How can a small helical protein grip a surface that mixes hydrocarbon, polar amides and positive charge? Covering greasy side chains tends to pay, but a polar group stripped of water needs a new partner. That is the problem posed to a 64-residue minibinder by a largely helical site on the SUF system FeS assembly protein.

The target sequence is: MKNQLYQQTVLKHNREPRNYGDLDPCSHHAEGFNPLCGDEVKVYMQVENDEVKEIKFTGKGCAVSQASASIMTTALVGKKLDEARGQFNDFMKMASGEKQDPEGEIAAFAGISQFPSRVKCAVLSWQTFNAALEGADNTISTE

The starting binder is: QEEYFMLMAAFFYADVKDYLTEEERKTFEKLLDNAEIIKPFIKSLILKKKNEKIYEKAEKYFLN

A model of the two together, with the target as the first chain:
């Protein structure tokens, strides 16, 4: 049962990505690139009063990176920065194979550490989000 | 593990669905909860379609 839900979750986010598009004006943005498979993700945020008021993404690439980005934006919108950074750290720990108990749609990625080359796809959007918070015109690579 | 194969099959489908016929898409989606049937279906599909994009994604999701 649980695994059937995860397949449908990732298909939904690929078919109808959440928060997809540019954001102008935005207070923070960055671009991430996975050179091994050519994935690109751009993340845009409006941060106000220490809160992610709006977050959007664009990208091209594999279904893993696109679904991860879509799910990420739904998890981070409305969060205070400390909580958002905590969620980033938790996702990265889960992707590295540390024991985590993810909730909601993020749980679809709970076993991704078993597929090392897919980990790079899954973390791209999250790393791009982190780079956007570090400030300025960041272009990051998962390599 | 079989549950992770099924997740990879869903990602594979999302990446290649535009290269499939309507009947192939319908069948694929119907099989997304049946590992024993979907595995030979995917193999047959890859061999039948002979498409570079489908081969690329099959390698990506099923060969590590």

All structures here are predicted, and binding outcomes are computed from their interfaces rather than measured. Mutations are always in the binder, and each design is built on and compared with the reference, the best binder so far.

## Design 1: M6H+D15F

Binder M6 grazes target Q7, while D15 rests against target C62 and A63 and hydrogen-bonds to the A63 backbone. What would you anticipate for binding with M6H+D15F?

A large predicted decline. No reliable bound arrangement emerges. Phenylalanine's side chain cannot replace aspartate's hydrogen bond, a plausible cause, though M6H may contribute.

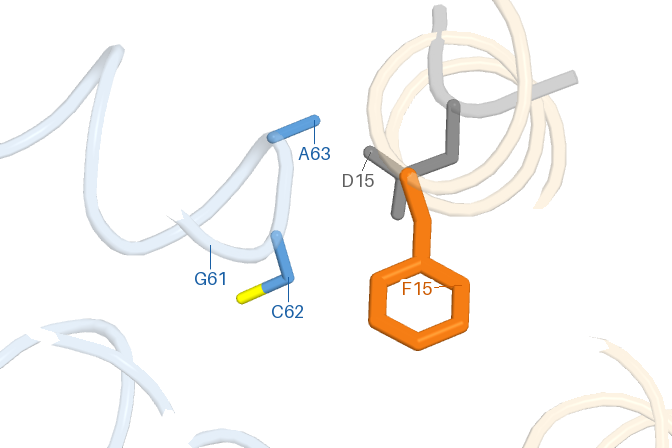
D15F beside target G61, C62 and A63, with the old side chain gray, the new one orange and target residues blue. Dashes in these pictures mark polar contacts in a single prediction; a bond that most other predictions lack is treated as absent in the text.

## Design 2: A14I

Binder A14, in helix 1, lies against target N14. How does the A14I variant bind compared with the reference?

It is predicted to bind more weakly. I14 touches target L11, N14 and A63, but binder F11 loses target F109 and D15 loses its packing against target A63. The branched side chain probably displaces its neighbours.

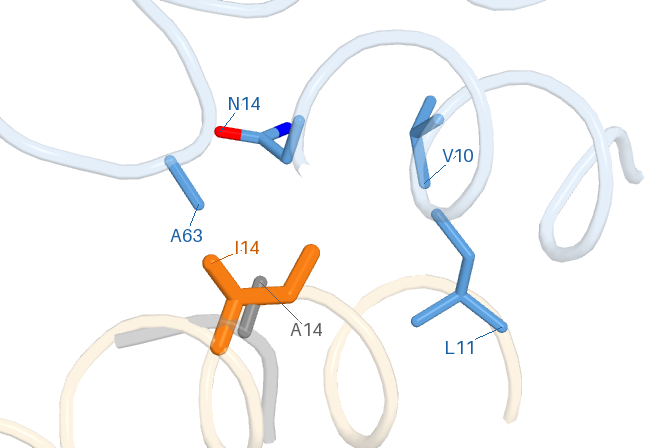
A14I among target V10, L11, N14 and A63.

## Design 3: D15F+L32T

Binder D15 hydrogen-bonds to target A63, and the backbone of L32, in helix 2, to target Q7. Is binding up, down or flat after D15F+L32T?

Far down in the prediction, with no convincing complex. Sharing D15F with design 1 casts suspicion on that mutation without isolating it.

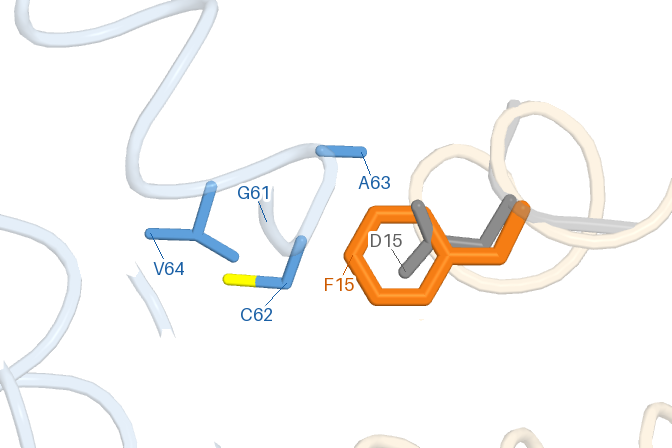
D15F laid onto the earlier design's pose, near target C62, A63 and V64.

## Design 4: F11Y+L32T

Binder F11 nestles among target V10, A63, V64 and F109, while the L32 backbone bonds to target Q7. Is the effect of F11Y+L32T on affinity positive, negative or null?

Strongly negative, as modelled, and the binder's placement becomes uncertain. Burying a hydroxyl among nonpolar groups may be costly, but threonine could also disturb helix 2.

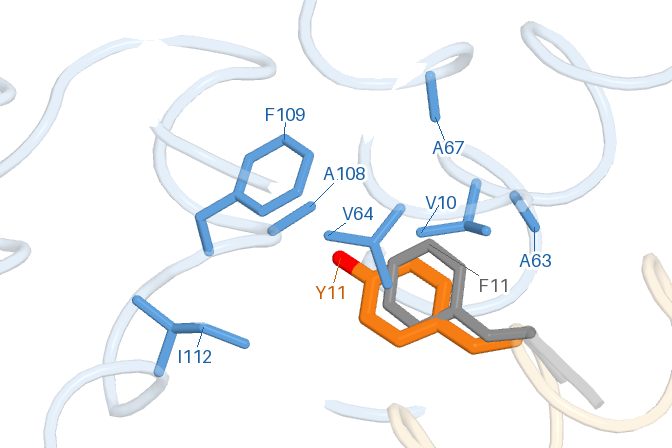
F11Y among target V10, A63, V64 and F109.

## Design 5: M6A+L7S

In helix 1, binder M6 brushes target Q7 and L7 leans on target V10. In which direction does M6A+L7S shift affinity?

Downward; predicted affinity drops steeply, leaving no dependable contacts to inspect. Serine probably sacrifices useful hydrophobic packing, although its effect cannot be separated from that of M6A.

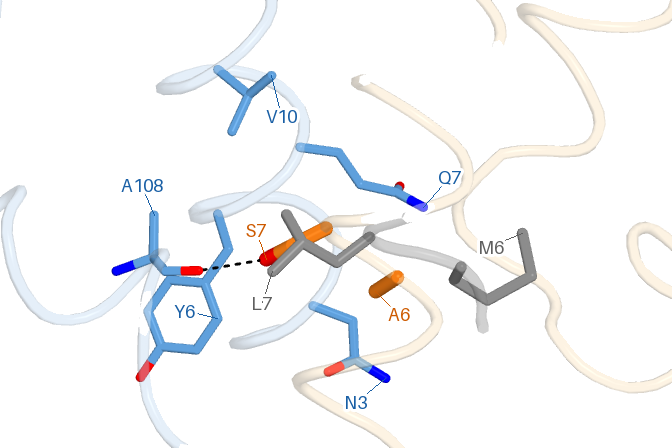
M6A+L7S near target Y6, Q7 and V10.

## Design 6: A10Q+N64S

Binder A10 fits against target Q7 and L11, and the terminal N64 skims target S117. Is binding worse or better with A10Q+N64S?

Much worse, by prediction, with no settled binding mode. Glutamine may be too large for alanine's place, a likelier explanation than the peripheral N64S.

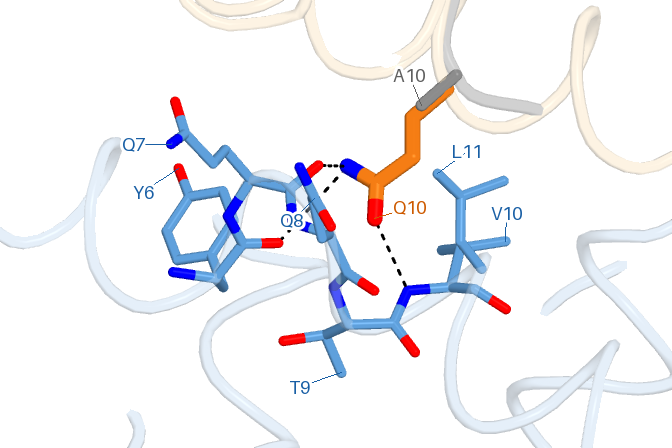
A10Q beside target Q7, V10 and L11.

## Design 7: K57P+K60Q

In helix 4, binder K57 just reaches target C62, while K60 contacts target C62 and the likewise positive R118. What do you expect from K57P+K60Q?

A decline in predicted binding. Q60 hydrogen-bonds to target S117 and P57 grazes target R118, which binder M8 no longer contacts. Proline's disruption of the helix may outweigh any relief of charge repulsion.

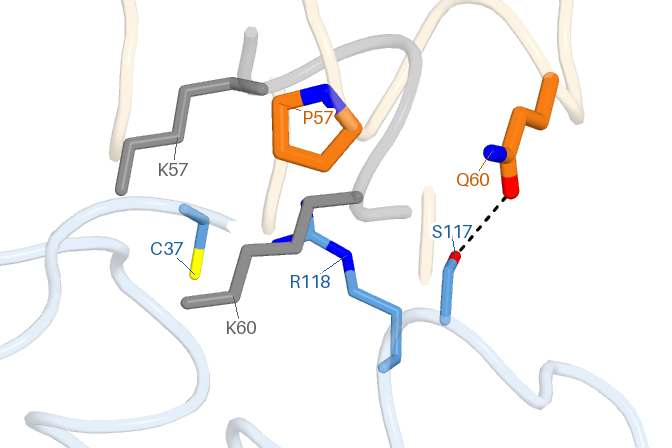
K57P+K60Q near target C37, S117 and R118, with the old binder laid onto the new pose.

## Design 8: E3F+D15Y

Binder E3 hydrogen-bonds to target N3, and D15 to the backbone of target A63. How does E3F+D15Y compare with the reference?

It is expected to bind far more weakly, and it cannot be placed with confidence. Exchanging both carboxylates for bulky rings plausibly breaks those bonds.

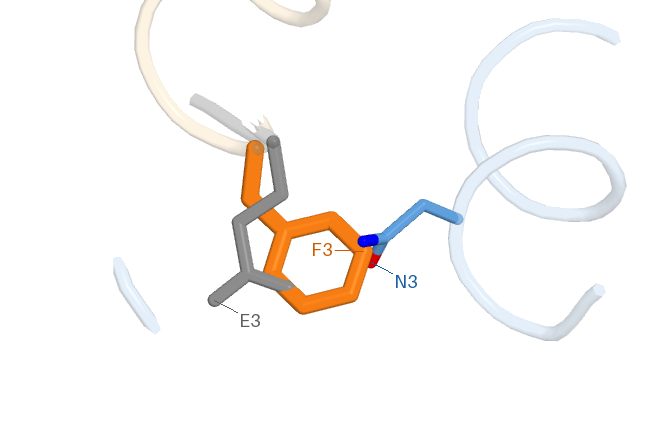
E3F laid onto the earlier design's pose, beside target N3.

## Design 9: E3Y+Y4F

Binder E3 bonds to target N3, while Y4 covers target G111, Q114 and F115, hydrogen-bonding to Q114. Up, down or flat: where does binding go after E3Y+Y4F?

Down, as computed. Y3 meets target Y6 and bonds to the target's A108 backbone, while F4 contacts target G111, I112 and F115. The new contacts apparently fail to repay those lost, but which mutation is responsible is unclear.

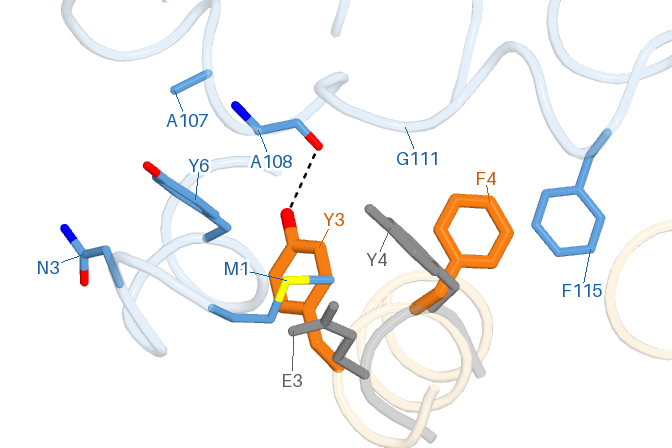
E3Y+Y4F near target N3, Y6, A108, G111 and F115.

## Design 10: K60F

Binder K60 lies against target C62 and R118, close to the arginine's charge. Does K60F have a positive, negative or null effect on affinity?

Positive, in the prediction. F60 contacts target C37 and R118, and its backbone hydrogen-bonds to R118. The ring probably relieves repulsion while offering a broad packing surface that glutamine lacked. K60F is carried forward in the new reference.

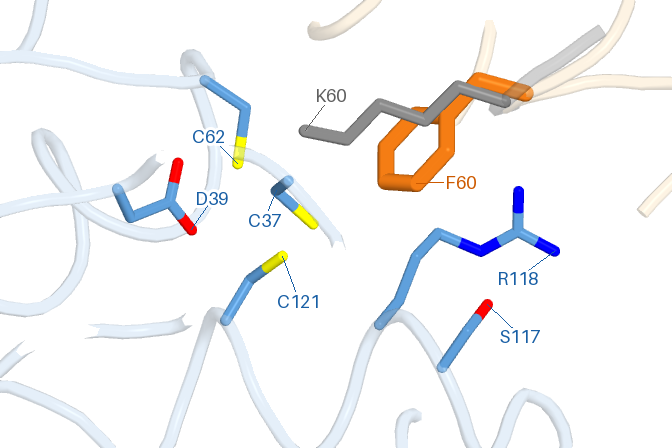
K60F among target C37, C62 and R118.

## Design 11: A14E

The methyl group of binder A14 touches target N14. Which way does A14E move affinity?

Sharply downward, as modelled. E14 contacts target L11 and N14 and forms a salt bridge with target R15. However, binder K17 now sits near that same positive charge, and binder M6, A10 and Y61 lose packing contacts. As with isoleucine, extra bulk seems to unsettle the surrounding interface.

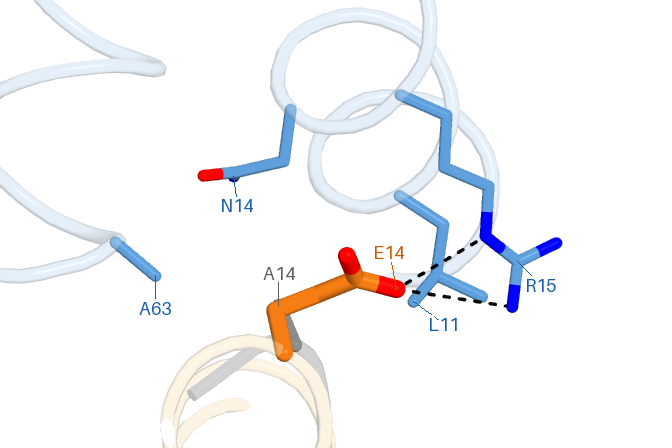
A14E beside target L11, N14 and R15.

## Design 12: K57L

Binder K57 makes only glancing contact with target C62. Is binding worse or better with K57L?

Neither; predicted binding is about the same. L57 finds no lasting partner and a few contacts shift elsewhere, suggesting that this position contributes little directly. The reference keeps K57.

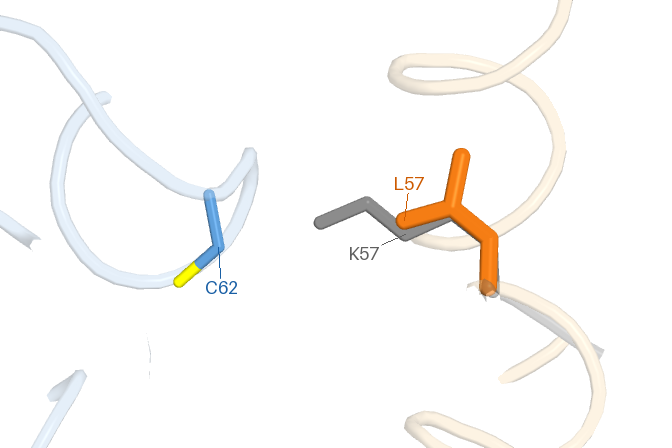
K57L near target C62.

## Design 13: D15L

Binder D15 sits against target C62 and A63, bonded to the latter's backbone. If you tried D15L, what would you anticipate?

A large decline in expected binding, with no trustworthy complex. This time position 15 is isolated. Leucine branches like aspartate but has no side-chain hydrogen-bond acceptor, which points to lost polar chemistry as the cause.

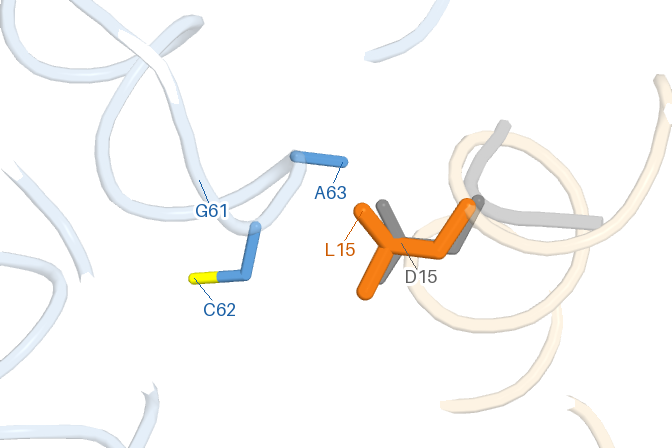
D15L beside target G61, C62 and A63.

## Design 14: M6S

In the current reference, binder M6 rests on target Q7. How does the M6S variant bind by comparison?

About as the reference does, by prediction. S6 touches target N3 and bonds through its backbone to target Q7, against which binder L32 now packs. Methionine appears dispensable, but the mutation is not retained.

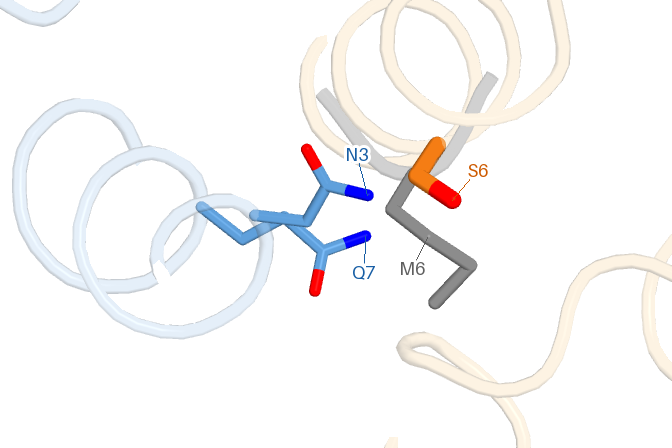
M6S near target N3 and Q7.

## Design 15: D15E+F62S

Binder D15 engages target C62 and A63, while the loop residue F62 brushes target R118. Is binding up, down or flat after D15E+F62S?

Up, as computed. E15 keeps both contacts and the bond to the target's A63 backbone, while S62 has no consistent partner. Binder M8 gains target F115, though Y4, M6 and A10 each lose an interaction. The longer carboxylate may fit more comfortably, but the contacts do not explain the gain or separate the mutations. Both enter the reference.

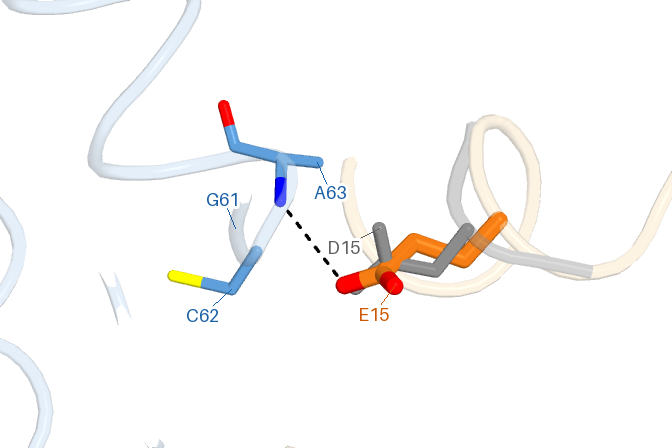
D15E beside target G61, C62 and A63.

## Design 16: Y4A+L7I

Binder Y4 lies across target G111, Q114 and F115, and L7 meets target V10. Is the effect of Y4A+L7I positive, negative or null?

Positive for predicted affinity. A4 retains target G111 and F115, and I7 contacts target Y6 and Q7. Binder F11 gains target A67, M6 regains target Q7, and the E29 backbone bonds to target Q4. Together the mutations may let helix 1 seat more snugly, and both are carried forward.

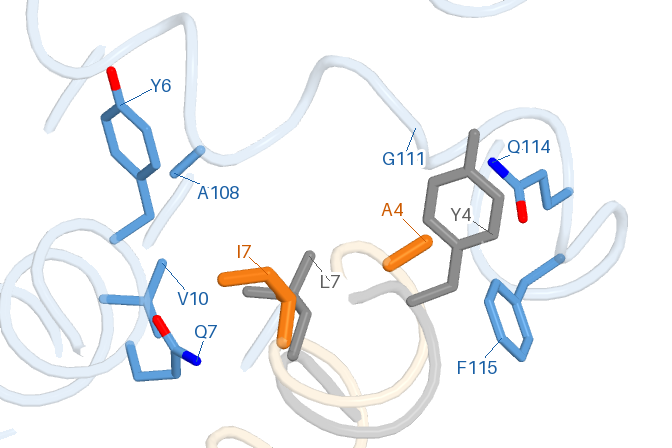
Y4A+L7I near target Y6, Q7, G111 and F115.

## Design 17: F5L+F11L

Binder F5 skims target F115, while F11 is surrounded by target V10, A63, V64, A67 and F109. In which direction does F5L+F11L shift affinity?

Downward; predicted affinity falls a long way. L5 settles against target F115, but binder L11 misses target A67 and F109, and binder E29 and L32 lose target Q4. Leucine probably underfills the pocket, though F5L may share responsibility.

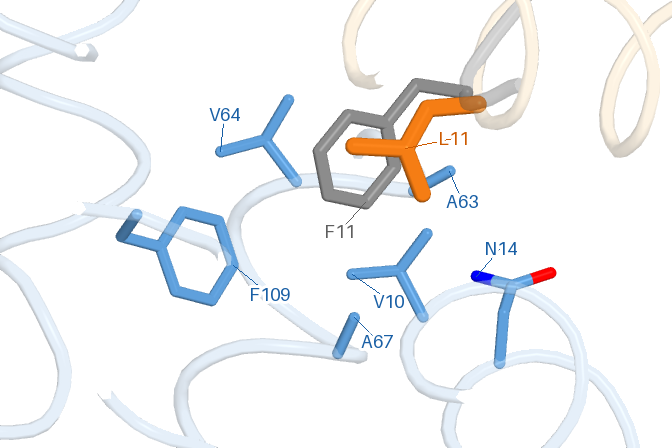
F11L among target V10, A63, V64, A67 and F109.

## What the target asks of a binder

The best binder is design 16, which carries Y4A+L7I+D15E+K60F+F62S. Its interface is confidently modelled, and it is predicted to bind far better than the start.

Its sequence is: QEEAFMIMAAFFYAEVKDYLTEEERKTFEKLLDNAEIIKPFIKSLILKKKNEKIYEKAEFYSLN

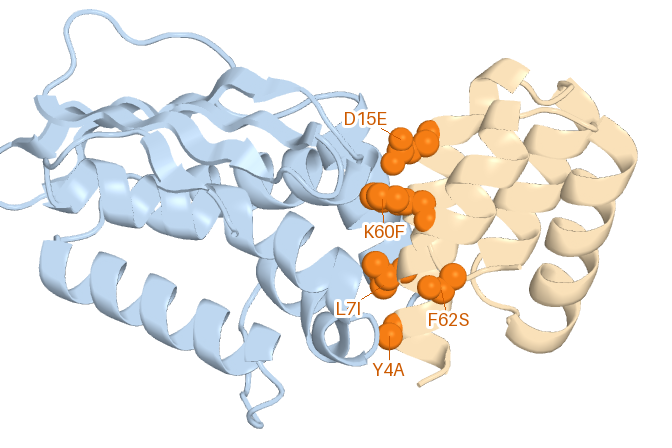
The final complex, with the target pale blue, the binder pale orange and side chains that differ from the start as orange spheres.

The predictions favor an interface centred on binder helix 1. There, phenylalanine at 11 fills the hydrophobic pocket around target V10, V64 and F109, and a carboxylate at 15 bonds to the target's A63 backbone. Small alanines suit binder positions 10 and 14, and alanine at 4 is favored together with isoleucine at 7.

On helix 4, they favor phenylalanine over lysine at 60, facing target C37 and R118. Neighbouring binder Y61, never varied, bonds to target A63 and contacts target V64 and R118. Binder positions 6 and 57 are more forgiving, tolerating serine and leucine respectively.

The predictions most clearly disfavor a nonpolar side chain at binder position 15 and added bulk at 14, even when it makes a salt bridge. Paired mutations also argue, less firmly, against tyrosine or leucine at 11, serine at 7, glutamine at 10 and proline at 57.